Interviewer: The target is a FAS1 domain-containing protein from Vigna, possibly just one domain of it: MVDPTSSTPSPPTQQINNNFDGLIGATYFGALISILSSDNGTVPPFSATIFLPRDPALDRPVPDPLLLPYHVVPQRLSFSDLLLLSRRARLPTLLTGKTISVTDNSPANFSIDHIPLIHPDLLSTPYLAVHGIQSFLNYSSDSG

The starting design is a 68-residue minibinder: SDEMIREIFRELFAKLSDEEFQEWIRPYEKDSDRMLAATKDPARKKRMERVFEIFREVIVEEARKRAQ

Predicted structure:
């Protein structure tokens, strides 16, 4: 009768989970729709990685349209691919001249521009990898 | 492209249980209305309308698959 406390293993938000459930999907839905609704400068025609920020307020527009292309890398990078990157590796984005930096490449604490990756492999197609991140990235504070 | 967007939505739904799928489709009309109302740029609004149209089409497609 040792481990009755294991009956609720999912409460911690730090649980890395490749599953895309309805509640988690609703959290990222607004950002996903906003990126897909951008003009051709934000959604590449071929291969991409999208870092979707958590947005608990689905009724708000994305505040800065230049912010959206900063969340898109024109290369498909699954979580497995991301883990192969070195710390301080820089990824090009669809915001011309701006890159994001891998600031922690450990599997349990992966982060870009110091923003944790909380839902790796949220969506995956042959052309697209989508990961959930804790908050919006900010191209103005690009730390290089 | 429209086909890339369809594939994204197909992958989204493919990962969902039947219960999760129903949860996704239940509020989407309210969510689409709110997001469209908040979008001021006419060109962006038109693109968003197209994205939601594709989303609706993939919902019907997925519902048919699950009924089989």
């Amino acid at each position: 009768m040792v481990d009755p406390t294991s009956s609720t293993p999912s409460p911690p938000t730090q649980q890395i989970n490749n599953n895309f459930d309805g509640l988690i999907g609703a959290t990222y839905f607004g950002a996903l729709i906003s990126i897909l609704s951008s003009d051709n400068g934000t959604v590449p025609p071929f291969s991409a990685t999208i870092f979707l920020p958590r947005d608990p307020a689905l009724d708000r527009p994305v505040p800065d349209p230049l912010l959206l292309p900063y969340h898109v890398v024109p290369q498909r990078l699954s979580f497995s691919d991301l883990l192969l990157l070195s710390r301080r590796a820089r990824l090009p984005t669809l915001l011309t001249g701006k890159t994001i930096s891998v600031t922690d490449n450990s599997p349990a604490n992966f982060s870009i521009d110091h923003i944790p990756l909380i839902h790796p492999d949220l969506l995956s197609t042959p052309y697209l990898a989508v990961h959930g991140i804790q908050s919006f990235l900010n191209y103005s504070s690009d730390s290089g | 492209s429209d086909e890339m967007i369809r594939e994204i939505f197909r992958e989204l739904f493919a990962k969902l249980s039947d219960e999760e799928f129903q949860e996704w489709i239940r509020p989407y009309e309210k969510d689409s209305d709110r997001m469209l109302a908040a979008t001021k740029d006419p060109a962006r609004k038109k693109r968003m309308e197209r994205v939601f149209e594709i989303f609706r089409e993939v919902i019907v497609e997925e519902a048919r698959k699950r009924a089989q």

Where do they meet?

Designer: The binder's three helices cover a largely hydrophobic patch around target F29, I33 and L36. Helix 1 also reaches target L123, T125 and L128, while helix 3 hydrogen-bonds to target S34, S37 and S38. Every structure and binding effect here is computed from a predicted interface, not measured.

Interviewer: The first candidate changes the binder's M to E at position 4, W to P at 24 and T to I at 39. Does that damage binding?

Designer: M4 rests on target V43 and W24 on target G25 and F29; T39 has no consistent partner. It does: predicted binding suffers badly. No reliable pose emerges, and the mutations can't be judged separately.

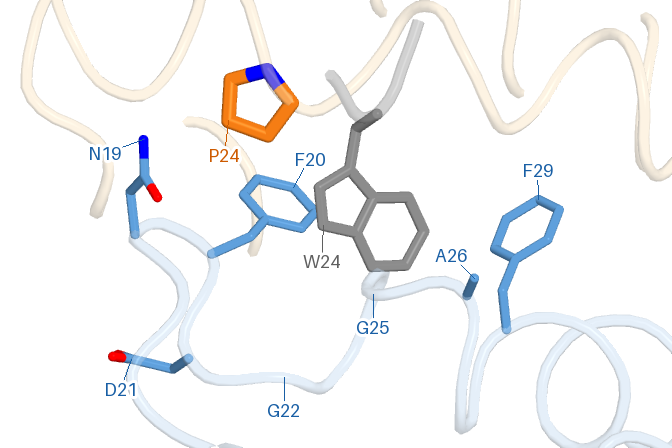
W to P at 24 near target G25 and F29, with old side chains gray, new ones orange and target residues blue. Throughout, dashed lines are the polar contacts of just the one model drawn; the text counts only contacts that most of the models share.

Interviewer: Would you expect F to M at position 9, R to Y at 47 and F to A at 52 to destabilise the complex?

Designer: F9 touches target I33 and L36, R47 target S37 and D39, and F52 target F29 and I33. Yes, severe destabilisation is predicted, with no dependable pose. Removing two aromatic rings may hollow out the hydrophobic contact.

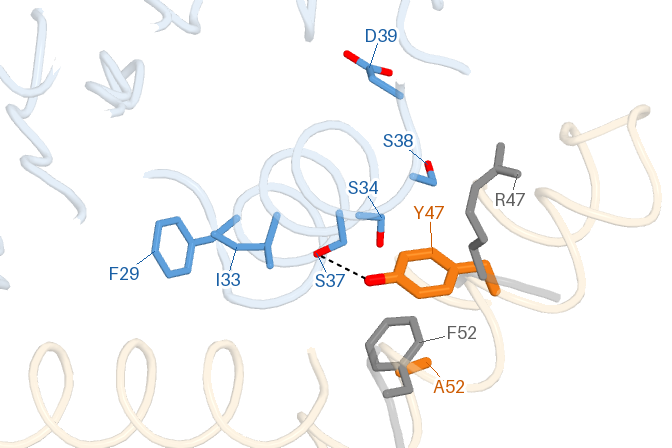
R to Y at 47 and F to A at 52, with target F29, I33, S37 and D39.

Interviewer: Are F to Y at position 9, M to Q at 35 and F to M at 55 an upgrade or a downgrade?

Designer: Besides F9's contacts, M35 lies against target G30 and I33, and F55 against target F29. A large predicted downgrade. The binder shifts: Y9 hydrogen-bonds to target G30's backbone, M55 meets target A26 and T27, and Q35 only grazes the surface. Added polarity may suit this patch poorly.

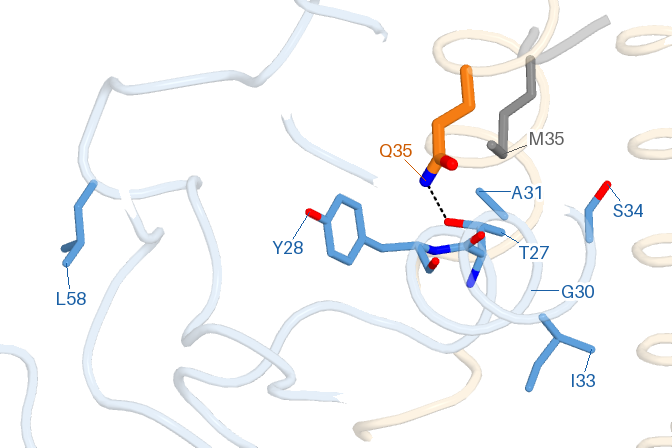
M to Q at 35, with target T27, Y28, G30 and I33.

Interviewer: Assess whether F to I at position 9, M to N at 35 and R to N at 44 damage binding.

Designer: F9 and M35 share target I33, and R44 hydrogen-bonds to target S34 and S38. They do; predicted binding falls sharply and the pose is unresolved. The shorter side chains probably struggle to reach those partners.

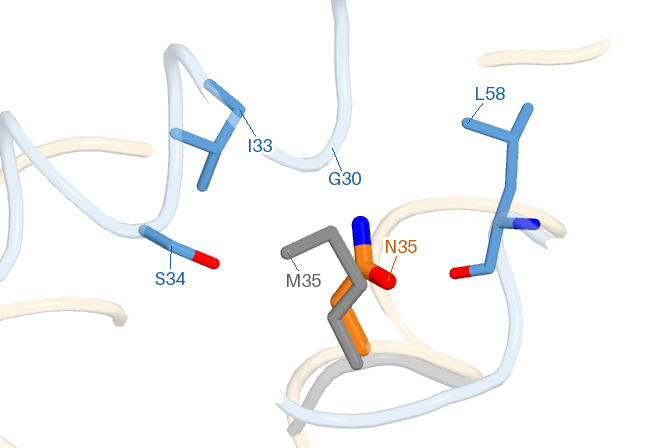
M to N at 35, overlaid on the earlier pose, with target G30, I33 and S34.

Interviewer: Would I to M at position 5, A to V at 38 and R to W at 47 destabilise the complex?

Designer: I5 contacts target L36, A38 brushes target D59, and R47 hydrogen-bonds to target S37's backbone. Yes, heavily, in the prediction. No convincing pose forms, though a bulky ring plausibly fits that polar edge badly.

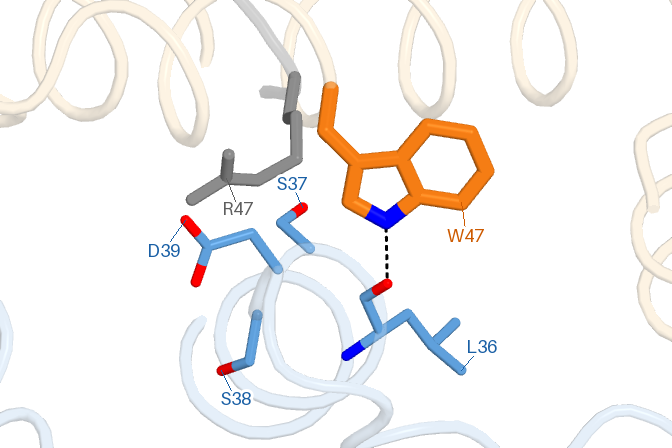
R to W at 47, with target S37, S38 and D39.

Interviewer: Upgrade or downgrade: E to L at position 11, E to M at 20 and R to L at 47?

Designer: E11 rests on target T125, E20 skims target G22, and R47 borders target S37 and D39. A steep predicted downgrade, with no trustworthy pose. All three trade charge for hydrophobicity at the rim, where polar groups may fit better.

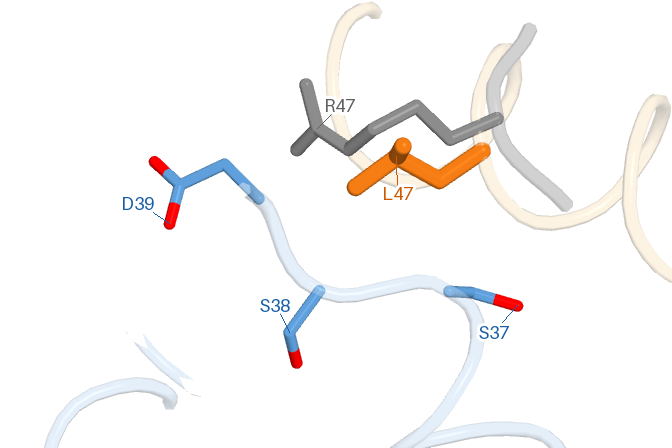
R to L at 47, overlaid on the earlier pose, with target S37, S38 and D39.

Interviewer: Do E to Q at position 11, E to V at 20 and R to D at 34 harm binding?

Designer: The glutamates sit as before, and R34 touches target D59. They do; predicted binding suffers. Q11 keeps target T125 and V20 grazes target F20 and D21, but D34 loses contact, perhaps repelled by target D59.

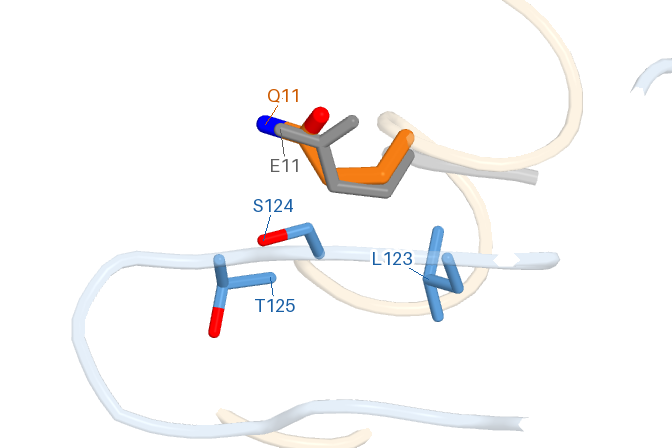
E to Q at 11, with target L123, S124 and T125.

Interviewer: Would you expect W to P at position 24 and P to A at 27 to destabilise the complex?

Designer: W24 covers target G25 and F29, while P27 has no regular contact. No, the complex is likely stabilised, and this becomes the incumbent. P24 lets go of the target, but A27 now touches target F29. Moving the proline may reshape helix 2. P24 also appeared in the first candidate, so its context seems to matter.

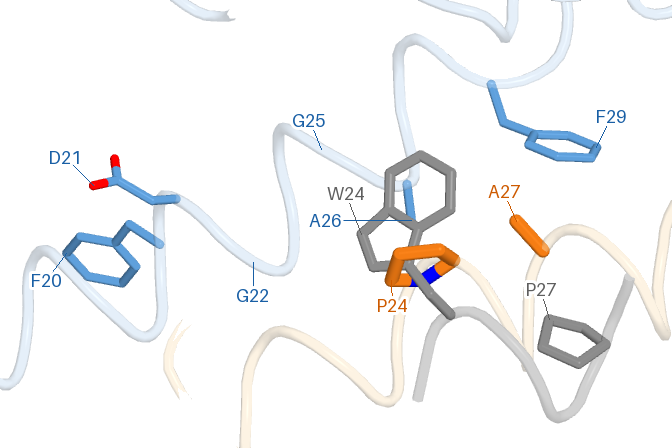
W to P at 24 and P to A at 27, with target G25, A26 and F29.

Interviewer: Are E to Y at position 11, E to D at 20 and F to Y at 52 an upgrade or a downgrade?

Designer: In the incumbent, E11 meets target T125, E20 sits by the like-charged target D21, and F52 spans target F29 and I33. A major predicted downgrade. Y11 retains its partner, D20 hardly touches, and Y52 keeps only target I33. Its hydroxyl may be awkward in a nonpolar spot.

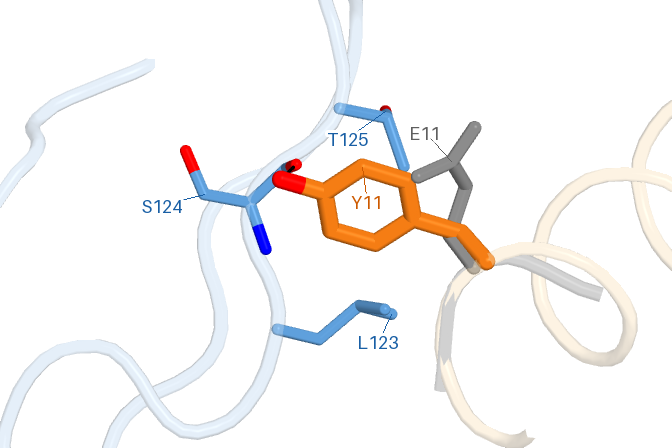
E to Y at 11, with target L123, S124 and T125.

Interviewer: Assess whether E to V at position 23, R to Y at 34 and R to T at 47 damage binding.

Designer: E23 touches target G22, while R34 and R47 form salt bridges with target D59 and D39. They do; modelled binding drops greatly. The binder moves, with V23 on target D21, T47 on target S37 and Y34 disengaged. Losing both bridges and A27's contact with target F29 may explain it.

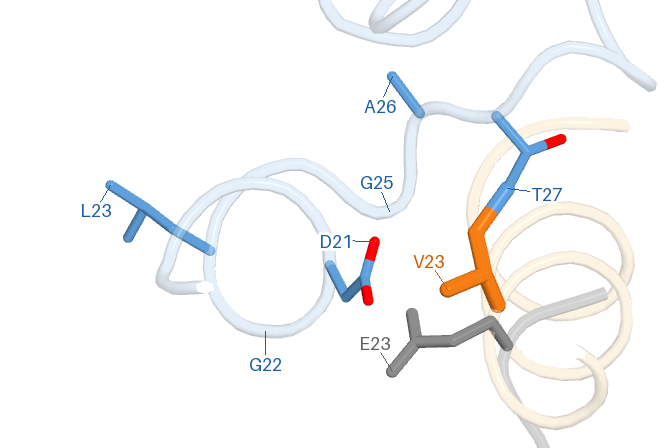
E to V at 23, with target D21, G22 and L23.

Interviewer: Would E to I at position 20, E to R at 23 and R to L at 44 destabilise the complex?

Designer: The glutamates face target D21 and G22, and R44 hydrogen-bonds to target S34's backbone. Yes, it is likely much less stable. In a shifted pose, I20 meets target L23, R23 target L58, and L44 target S34 and I35. Helix 1 gains target F29 but leaves target L36 and T125, apparently a poor exchange.

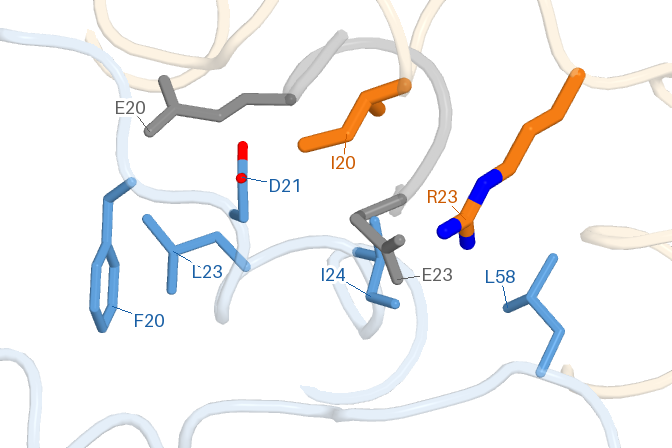
E to I at 20 and E to R at 23, with the old binder overlaid on the new pose near target D21, L23 and L58.

Interviewer: Upgrade or downgrade: F to L at position 9, E to A at 19 and E to S at 20?

Designer: F9 leans on target L36, E19 has no steady partner, and E20 neighbours target D21. A predicted downgrade. S20 keeps that contact without the repulsion and A19 stays free, but L9 scarcely reaches target L36. Leucine may be too small.

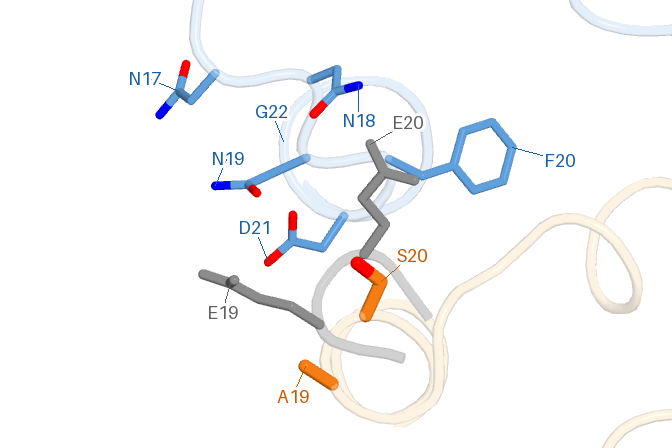
E to S at 20 and E to A at 19, with target F20, D21 and G22.

Interviewer: Do P to W at position 24, D to N at 31 and K to R at 45 damage binding?

Designer: Of these, only D31 consistently touches the target, at F29. They don't; predicted binding improves, giving a new incumbent. W24 lies against target A26, Y28, F29 and L32 and hydrogen-bonds to target I24's backbone. N31 meets target L58, R45 stays free, and binder K15 gains hydrogen bonds to the backbone of target D121 and L122. The restored ring, now alongside A27, plausibly helps, though it isn't isolated.

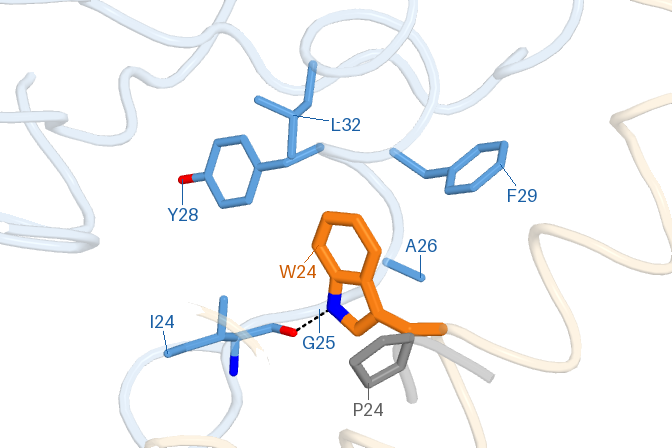
P to W at 24, with target I24, A26, Y28, F29 and L32.

Interviewer: Would you expect E to H at position 7, N to Y at 31 and R to S at 47 to destabilise the complex?

Designer: E7 touches target T125, N31 target L58, and R47 hydrogen-bonds to target S38's backbone. No, stability likely stays about the same, and the incumbent stands. H7 and Y31 keep those partners, Y31 adds target D59, and S47 bonds to target S37's backbone. One polar contact seems to replace another.

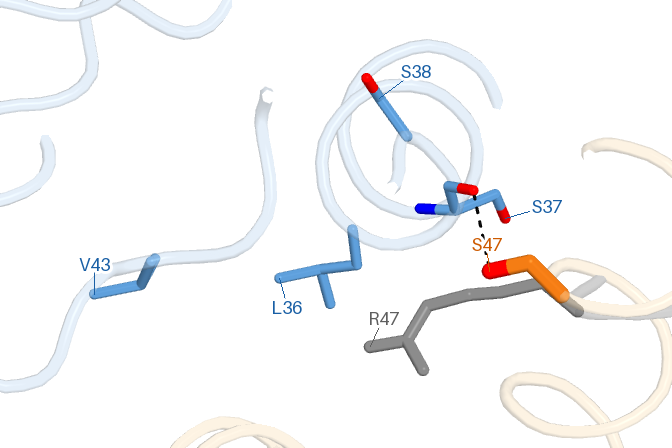
R to S at 47, with target L36, S37 and S38.

Interviewer: Are F to L at position 9, E to M at 11 and E to G at 20 an upgrade or a downgrade?

Designer: F9 contacts target I33 and L36, E11 target L123 and T125, and E20 target L23 and I24. A downgrade, by prediction. M11 keeps only target T125, L9 and G20 make glancing contacts, and binder K15's hydrogen bonds vanish. Helix 1 probably sits less snugly.

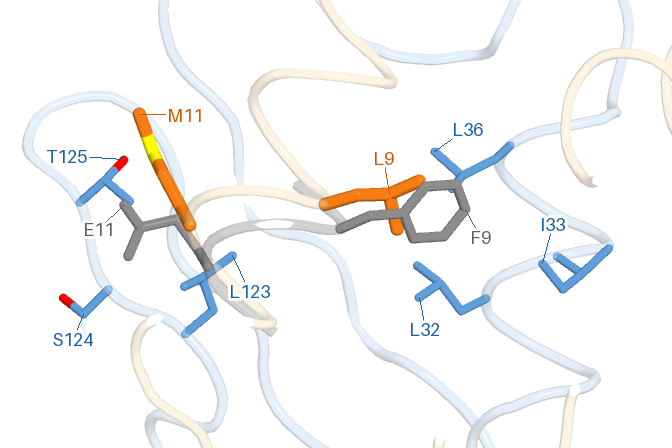
E to M at 11 and F to L at 9, with target I33, L36, L123 and T125.

Interviewer: Assess whether Y to F at position 28, K to R at 30 and F to Y at 55 damage binding.

Designer: Y28 and F55 both rest on target F29, and K30 has no lasting contact. They don't; predicted binding improves, and this candidate takes over. F28 meets target A26 and T27, and R30 reaches target L58. Y55 touches target G30 and hydrogen-bonds to target A26's backbone. Its hydroxyl finding a partner may help, though the three share the credit.

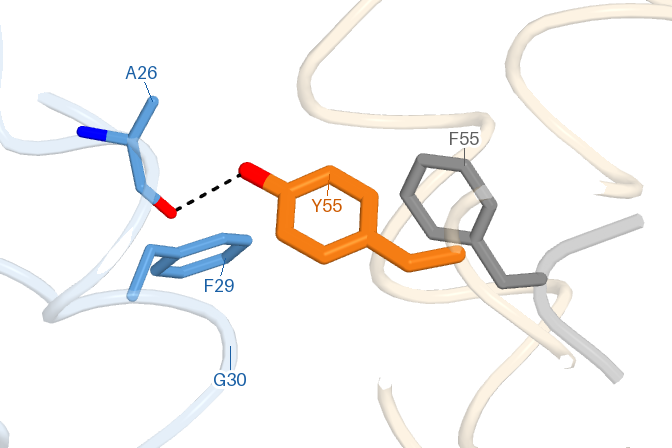
F to Y at 55, with target A26, F29 and G30.

Interviewer: Which design comes out best?

Designer: That one, with a confident interface and far better predicted binding than the start. It carries A27, F28, R30, N31, R45 and Y55, with W24 restored: SDEMIREIFRELFAKLSDEEFQEWIRAFERNSDRMLAATKDPARRKRMERVFEIYREVIVEEARKRAQ

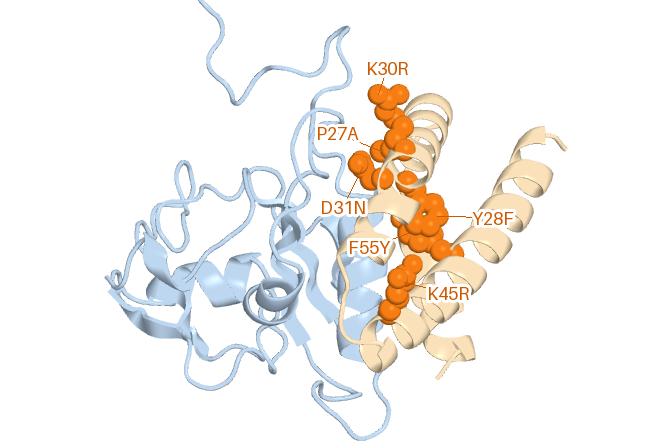
The final complex, target pale blue and binder pale orange, with side chains that differ from the start as orange spheres.

Interviewer: So what does this target want?

Designer: The predictions favor hydrophobic cover over target A26 to I33, supplied by binder I5, I8, F9, L12, W24, F28, M35, V51 and F52. Around it, they favor side chains that hydrogen-bond to exposed backbone: Y55 to target A26, N31 to target P56, and R34 to target A57 and R60. Alanine at binder position 27 adds a backbone hydrogen bond to target T27.

They disfavor replacing binder F9 or F52, putting amides at 35, removing R34 or R44, or placing large hydrophobic residues at 47, where serine appears tolerated. Every candidate altering binder E11 or E20 also fares worse, although the final contacts don't explain why. Since the mutations come in groups, these are patterns and not verdicts on single residues.